# Editing an antibody Fv against an acyl-CoA thioester hydrolase

The target, an acyl-CoA thioester hydrolase: MAEKLTDYKFKTDIPIRFSDIDSLGHVNNAVYLTYFEIARTNYWKDAIGWNWNNAGIIIGRSEINYLKQITVQDKIACYVRTIRIGNSSFDVMHVLVKVTPQGEEIVTTGKTVCISYDYSANKSVSIPPDERRSMIAFDEPRLILNTN

The starting Fv: VH: DVQLQESGPSLVKPSQTLSLTCSVTGDSLTNGRISWIRKFPGNRLEYMGYVGESGFTQYNPSLKSRISITRDTSKNQYYLDLNSVTTEDTATYYCANFNLRYWGQGTLVTVSA VL: DIVLTQSPATLSVTPGNSVSLSCRASQSIDEALHWYQQKSHESPRLLIKYASERISGIPSRFRGRGRGTRFRLSINSVETEDFGMYFCQQAIGVITTFGGGTKLEIK

The site spans two helical stretches of the target, one carrying Asn42, Lys45, Asp46 and Ala47, the other Arg133, Ala137 and Phe138. Beside them lie Lys9 and Glu140 in loops and Phe10 in a strand. VH gathers around Asp46, while VL faces Asp130, Arg133 and Phe138. Antibody residues are numbered sequentially along each chain and always carry a VH or VL label; unlabelled residues are the target's.

Every structure and outcome here is a model's prediction, and none has been tested in the lab. Each trial is compared with the parent, the best design up to that point.

## 1. What does VL G93Y do in CDR-L3?

It underperforms the parent in silico by a wide margin. VL Gly93 only grazes Ala137, whereas the tyrosine packs against Glu140. The new contact does not explain the loss, though a bulky ring may be hard to accommodate here.

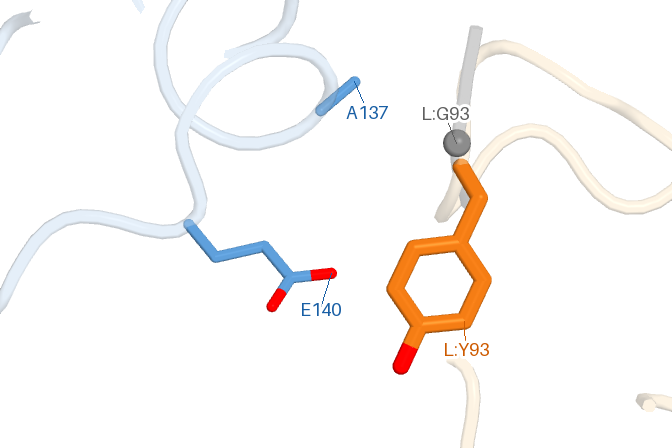
VL G93Y near Ala137 and Glu140, with the old side chain in gray, the new one in orange and target residues in blue. The close-ups each come from a single predicted structure, whose polar contacts are dashed; the discussion ignores those that don't recur across predictions.

## 2. How does VH Y50W fare in CDR-H2?

The modelled interaction gets much weaker. VH Tyr50 hydrogen bonds to the backbone of Asp46, and with tryptophan the Fv has no reliable predicted placement. The indole is larger and has no hydroxyl, so it probably cannot reproduce that bond.

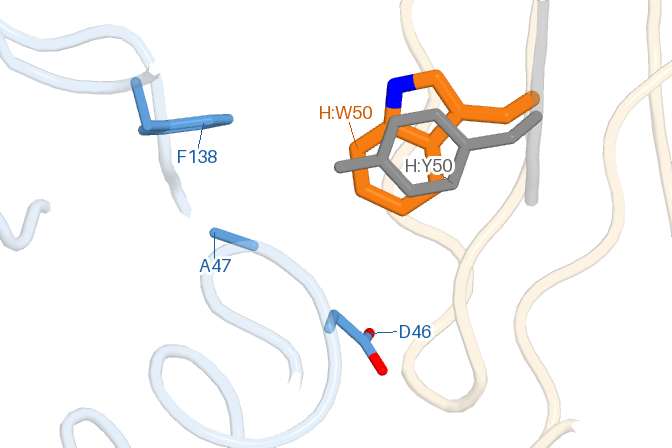
VH Y50W with Asp46, Ala47 and Phe138.

## 3. What happens with VL Y50R?

This edit is expected to hurt badly. In CDR-L2, VL Tyr50 packs against Arg133, a pairing that suits an aromatic ring and a flat guanidinium group. The variant's binding mode is uncertain, but it removes the ring and would bring two positive charges together.

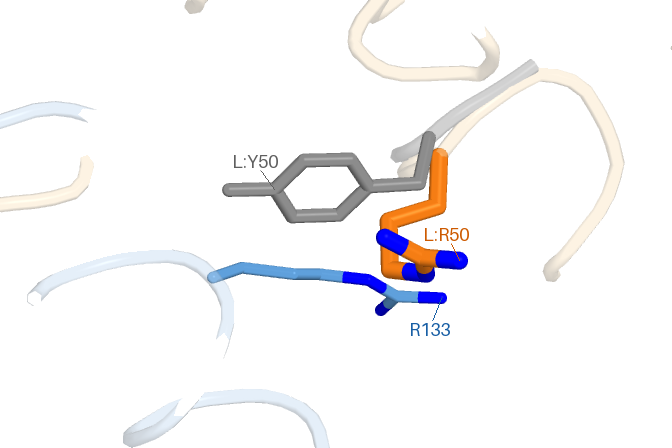
VL Y50R, overlaid on the parent's pose, beside Arg133.

## 4. Does VH R101K + VL E31D change the picture?

The pair scores about level with the parent, which stays in place. Both edits conserve charge. VH position 101, in CDR-H3, makes no lasting target contact as arginine or lysine. In CDR-L1, the shorter VL Asp31 keeps the salt bridge that glutamate makes with Arg133.

Elsewhere, VH Glu53 loses an unfavorable approach to Asp46, and VH Phe56 stops packing against Lys9. Those small shifts may offset each other.

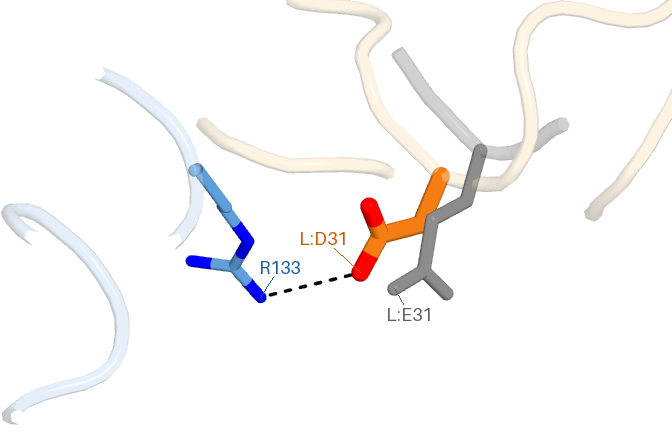
VL E31D beside Arg133.

## 5. What comes of VH G52W + G55P?

The variant scores far below the parent. Both CDR-H2 glycines lightly touch Asp46, and once they are replaced the model cannot settle on a complex. Tryptophan adds bulk close to the target and proline restricts the backbone. Either could disturb the neighboring hydrogen bonds to Asp46, and this trial cannot separate them.

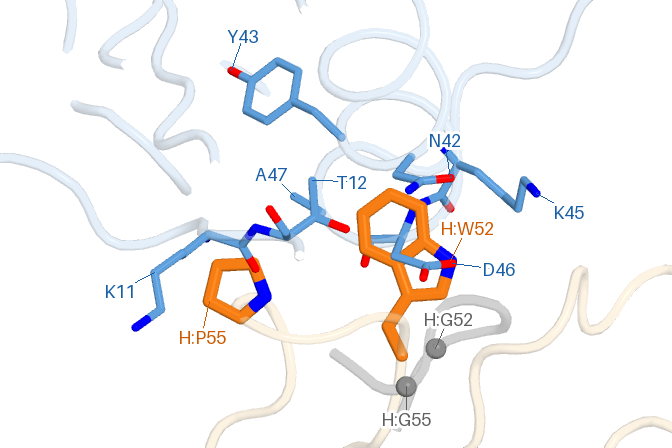
VH G52W + G55P, overlaid on the parent's pose, with target residues including Asn42, Lys45 and Asp46.

## 6. Where does VH F56L leave the design?

The modelled interaction becomes far weaker. VH Phe56, in CDR-H2, packs against Lys9, Phe10, Asp46 and Phe138, linking separate parts of the site. The leucine variant cannot be placed with confidence. Leucine is still hydrophobic, so the size and flat face of the ring probably matter.

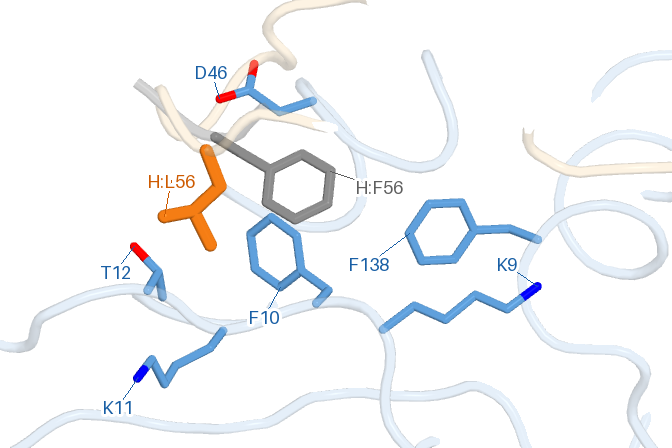
VH F56L, overlaid on the parent's pose, with target residues including Lys9, Phe10, Asp46 and Phe138.

## 7. What about VL K49L, in the framework?

It underperforms heavily in silico. Although it lies outside the CDRs, VL Lys49 forms a salt bridge with Asp130. Leucine gives no dependable pose, plausibly because it leaves that carboxylate without a partner, close to the acidic VL Glu53.

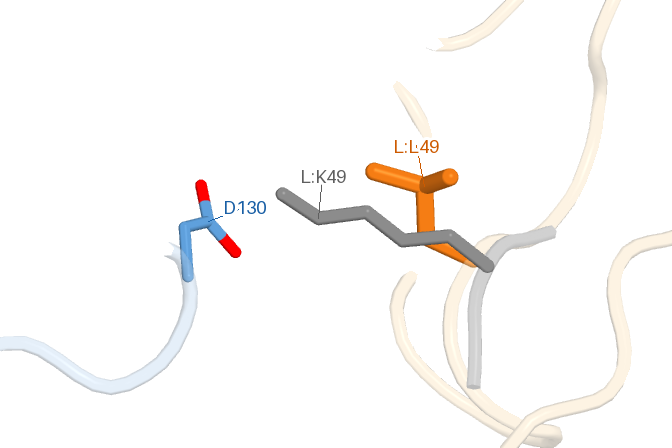
VL K49L, overlaid on the parent's pose, beside Asp130.

## 8. How does VL Y50Q compare with the parent?

It scores far below it. The tyrosine's packing against Arg133 gives way to an uncertain binding mode. Glutamine is neutral, so charge repulsion cannot account for both this result and the arginine one. The shared loss of the aromatic ring is the likelier reason.

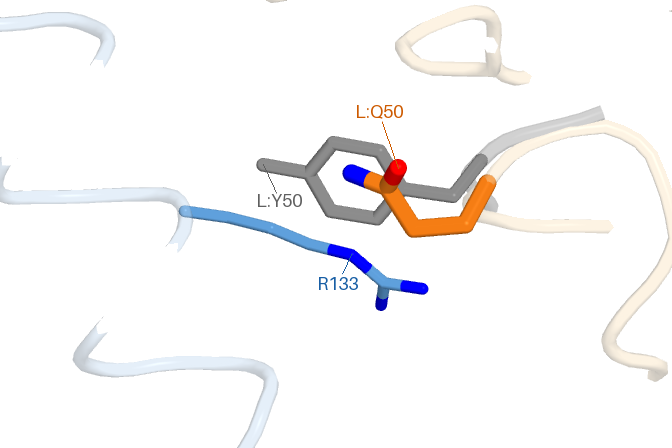
VL Y50Q, overlaid on the parent's pose, beside Arg133.

## 9. What is the effect of VH L29V + Y50F?

Together they are expected to hurt a great deal, and the predicted complex becomes unreliable. VH Leu29, in CDR-H1, has no stable target contact, though shortening it could alter the loop's support. Phenylalanine at VH position 50 keeps the ring but lacks the hydroxyl for bonding to the Asp46 backbone. That fits the tryptophan result, although the second edit prevents a firm attribution.

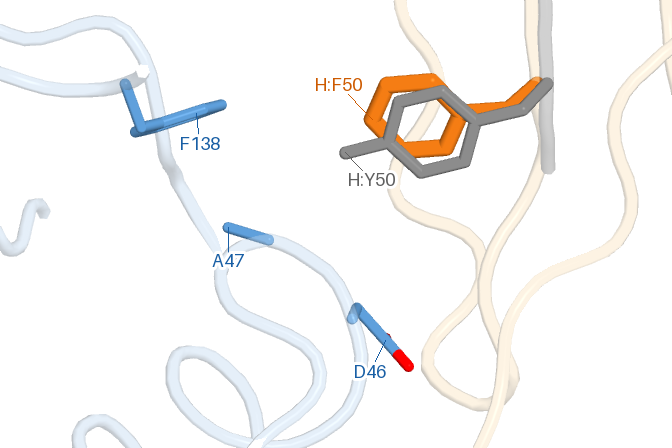
VH Y50F with Asp46, Ala47 and Phe138.

## 10. What does VH Q58R bring?

It makes the modelled interaction much weaker. VH Gln58, in CDR-H2, just brushes Lys9 and Phe138, and the arginine variant has no well-defined placement. With so little contact to lose, the likely trouble is the addition of a long, positive side chain near Lys9.

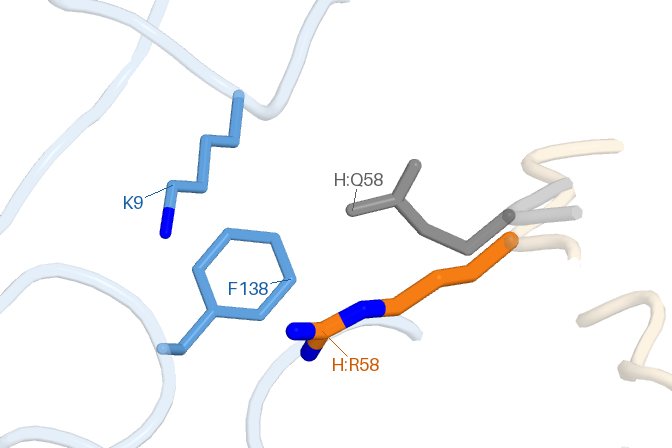
VH Q58R near Lys9 and Phe138.

## 11. How does VH Q58L + VL E31D turn out?

The pair outperforms the parent in silico, and both edits are carried forward. VH Leu58 touches Lys9 and Phe138 as lightly as glutamine does, and VL Asp31 preserves the salt bridge with Arg133, so the contacts do not explain the gain.

Leucine may suit the nonpolar stem of Lys9 and the ring of Phe138. VL E31D also appears in the neutral pair of trial 4, but neither edit is tried alone, so the credit stays with the combination.

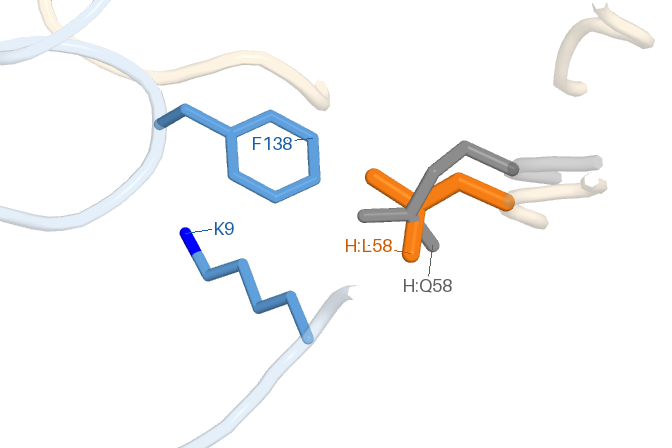
VH Q58L near Lys9 and Phe138.

## 12. What follows from VH S54D?

The variant scores far below the new parent. VH Ser54, in CDR-H2, packs against Asn42 and hydrogen bonds to Asp46 through both its backbone and its side chain. With aspartate, the model finds no convincing arrangement. Swapping a hydroxyl donor for a carboxylate probably turns attraction to Asp46 into repulsion.

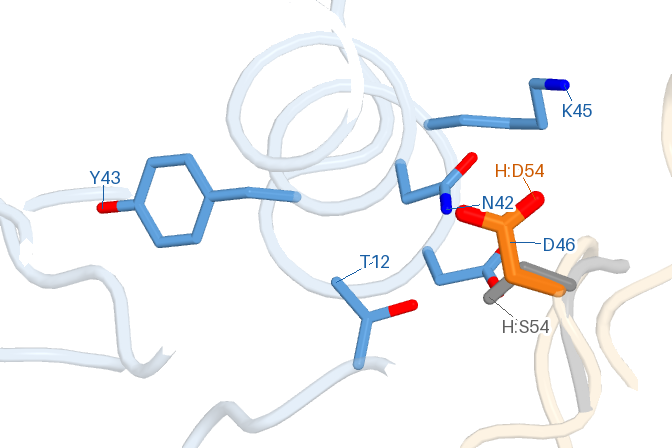
VH S54D, overlaid on the parent's pose, with target residues including Asn42, Lys45 and Asp46.

## 13. Does VL A91V make a difference?

It is expected to help, and the variant becomes the parent. This CDR-L3 position barely reaches Ala137 as either alanine or valine, so direct contacts offer no explanation. The branched side chain might steady the loop, but that is conjecture.

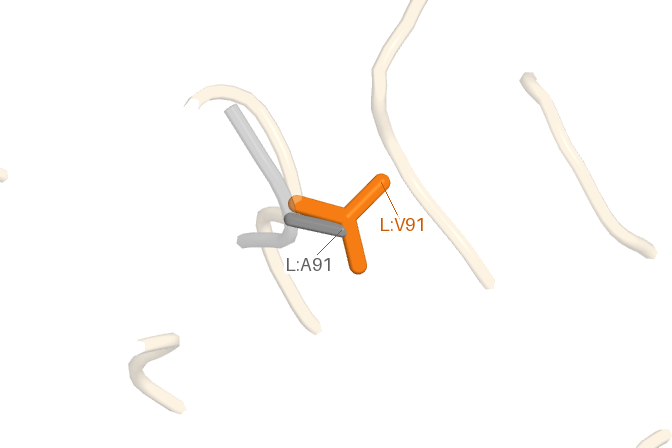
VL A91V, with no target residue close enough to be drawn.

## 14. How does VL G93K play out?

The modelled interaction gets stronger, and the edit is kept. Where glycine only grazes Ala137, VL Lys93 packs against Glu140 and forms a salt bridge with it. Other contacts appear too: VH Leu58 and VL Val94 both pack against Lys9, and VL Val94 makes a backbone-to-backbone hydrogen bond with Ala137.

Tyrosine also reaches Glu140 in trial 1, with the opposite outcome. This suggests that a flexible, positive side chain suits the position better than a ring, although the two edits are made on different parents.

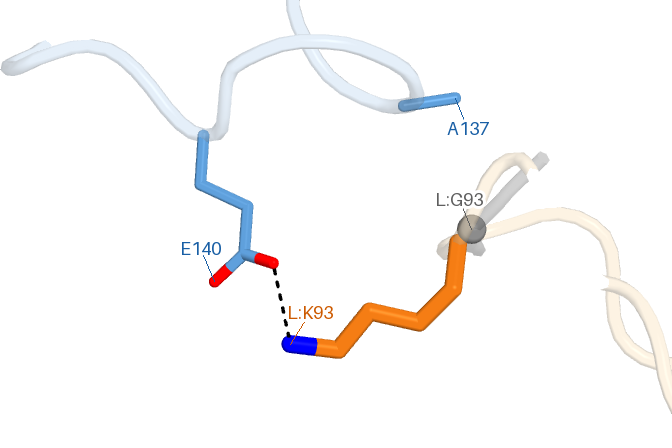
VL G93K near Ala137 and Glu140.

## 15. What is the result of VH R33Y + F56I?

The pair falls far below the parent in silico and leaves the pose in doubt. VH Arg33, in CDR-H1, packs against Asp46 and hydrogen bonds to the Ala47 backbone, and tyrosine lacks its charge and guanidinium donors. Isoleucine removes the VH Phe56 ring from Lys9, Phe10, Asp46 and Phe138. The leucine result makes that loss a plausible cause, while the share due to VH R33Y is unknown.

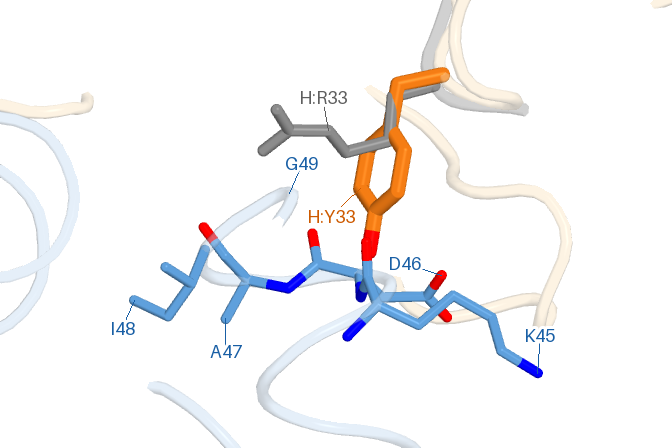
VH R33Y, overlaid on the parent's pose, with target residues including Asp46 and Ala47.

## The resulting design

The best design comes from trial 14 and carries VH Q58L with VL E31D + A91V + G93K. It scores far above the start, and its interface is predicted with confidence.

Its sequence: VH: DVQLQESGPSLVKPSQTLSLTCSVTGDSLTNGRISWIRKFPGNRLEYMGYVGESGFTLYNPSLKSRISITRDTSKNQYYLDLNSVTTEDTATYYCANFNLRYWGQGTLVTVSA VL: DIVLTQSPATLSVTPGNSVSLSCRASQSIDDALHWYQQKSHESPRLLIKYASERISGIPSRFRGRGRGTRFRLSINSVETEDFGMYFCQQVIKVITTFGGGTKLEIK

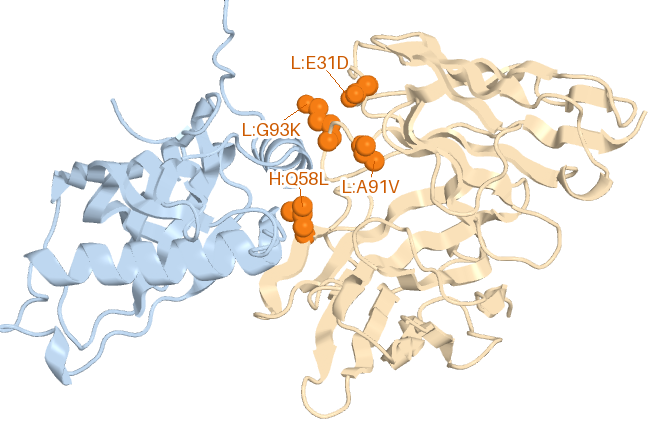
The whole final complex, with the target in pale blue, the Fv in pale orange and the side chains that differ from the start as orange spheres.

## What this target wants

Around Asp46 and Ala47, the predictions favor hydrogen-bonding partners: VH Arg33, Tyr50 and Ser54, along with the backbone of VH Glu53. They also favor phenylalanine at VH position 56, against Lys9, Phe10 and Phe138. The glycines at VH positions 52 and 55 are best left in place, though they are only changed together.

At Arg133, the favored arrangement is the ring of VL Tyr50 with the acidic VL Asp31 and Glu53. Glu140 suits a lysine at VL position 93, while VH Leu58 and VL Val94 add nonpolar packing against Lys9, and VL Val94 also covers Phe138. Valine is preferred over alanine at VL position 91, for unclear reasons. VL Lys49 is worth keeping, even though its salt bridge with Asp130 is not among the final contacts.

The predictions disfavor a carboxylate at VH position 54, arginine at VH position 58, tyrosine at VL position 93, and swaps that remove the VH Tyr50 hydroxyl or the rings of VH Phe56 and VL Tyr50. The gains in predicted binding come from edits that preserve the established interactions and change lightly engaged positions beside them.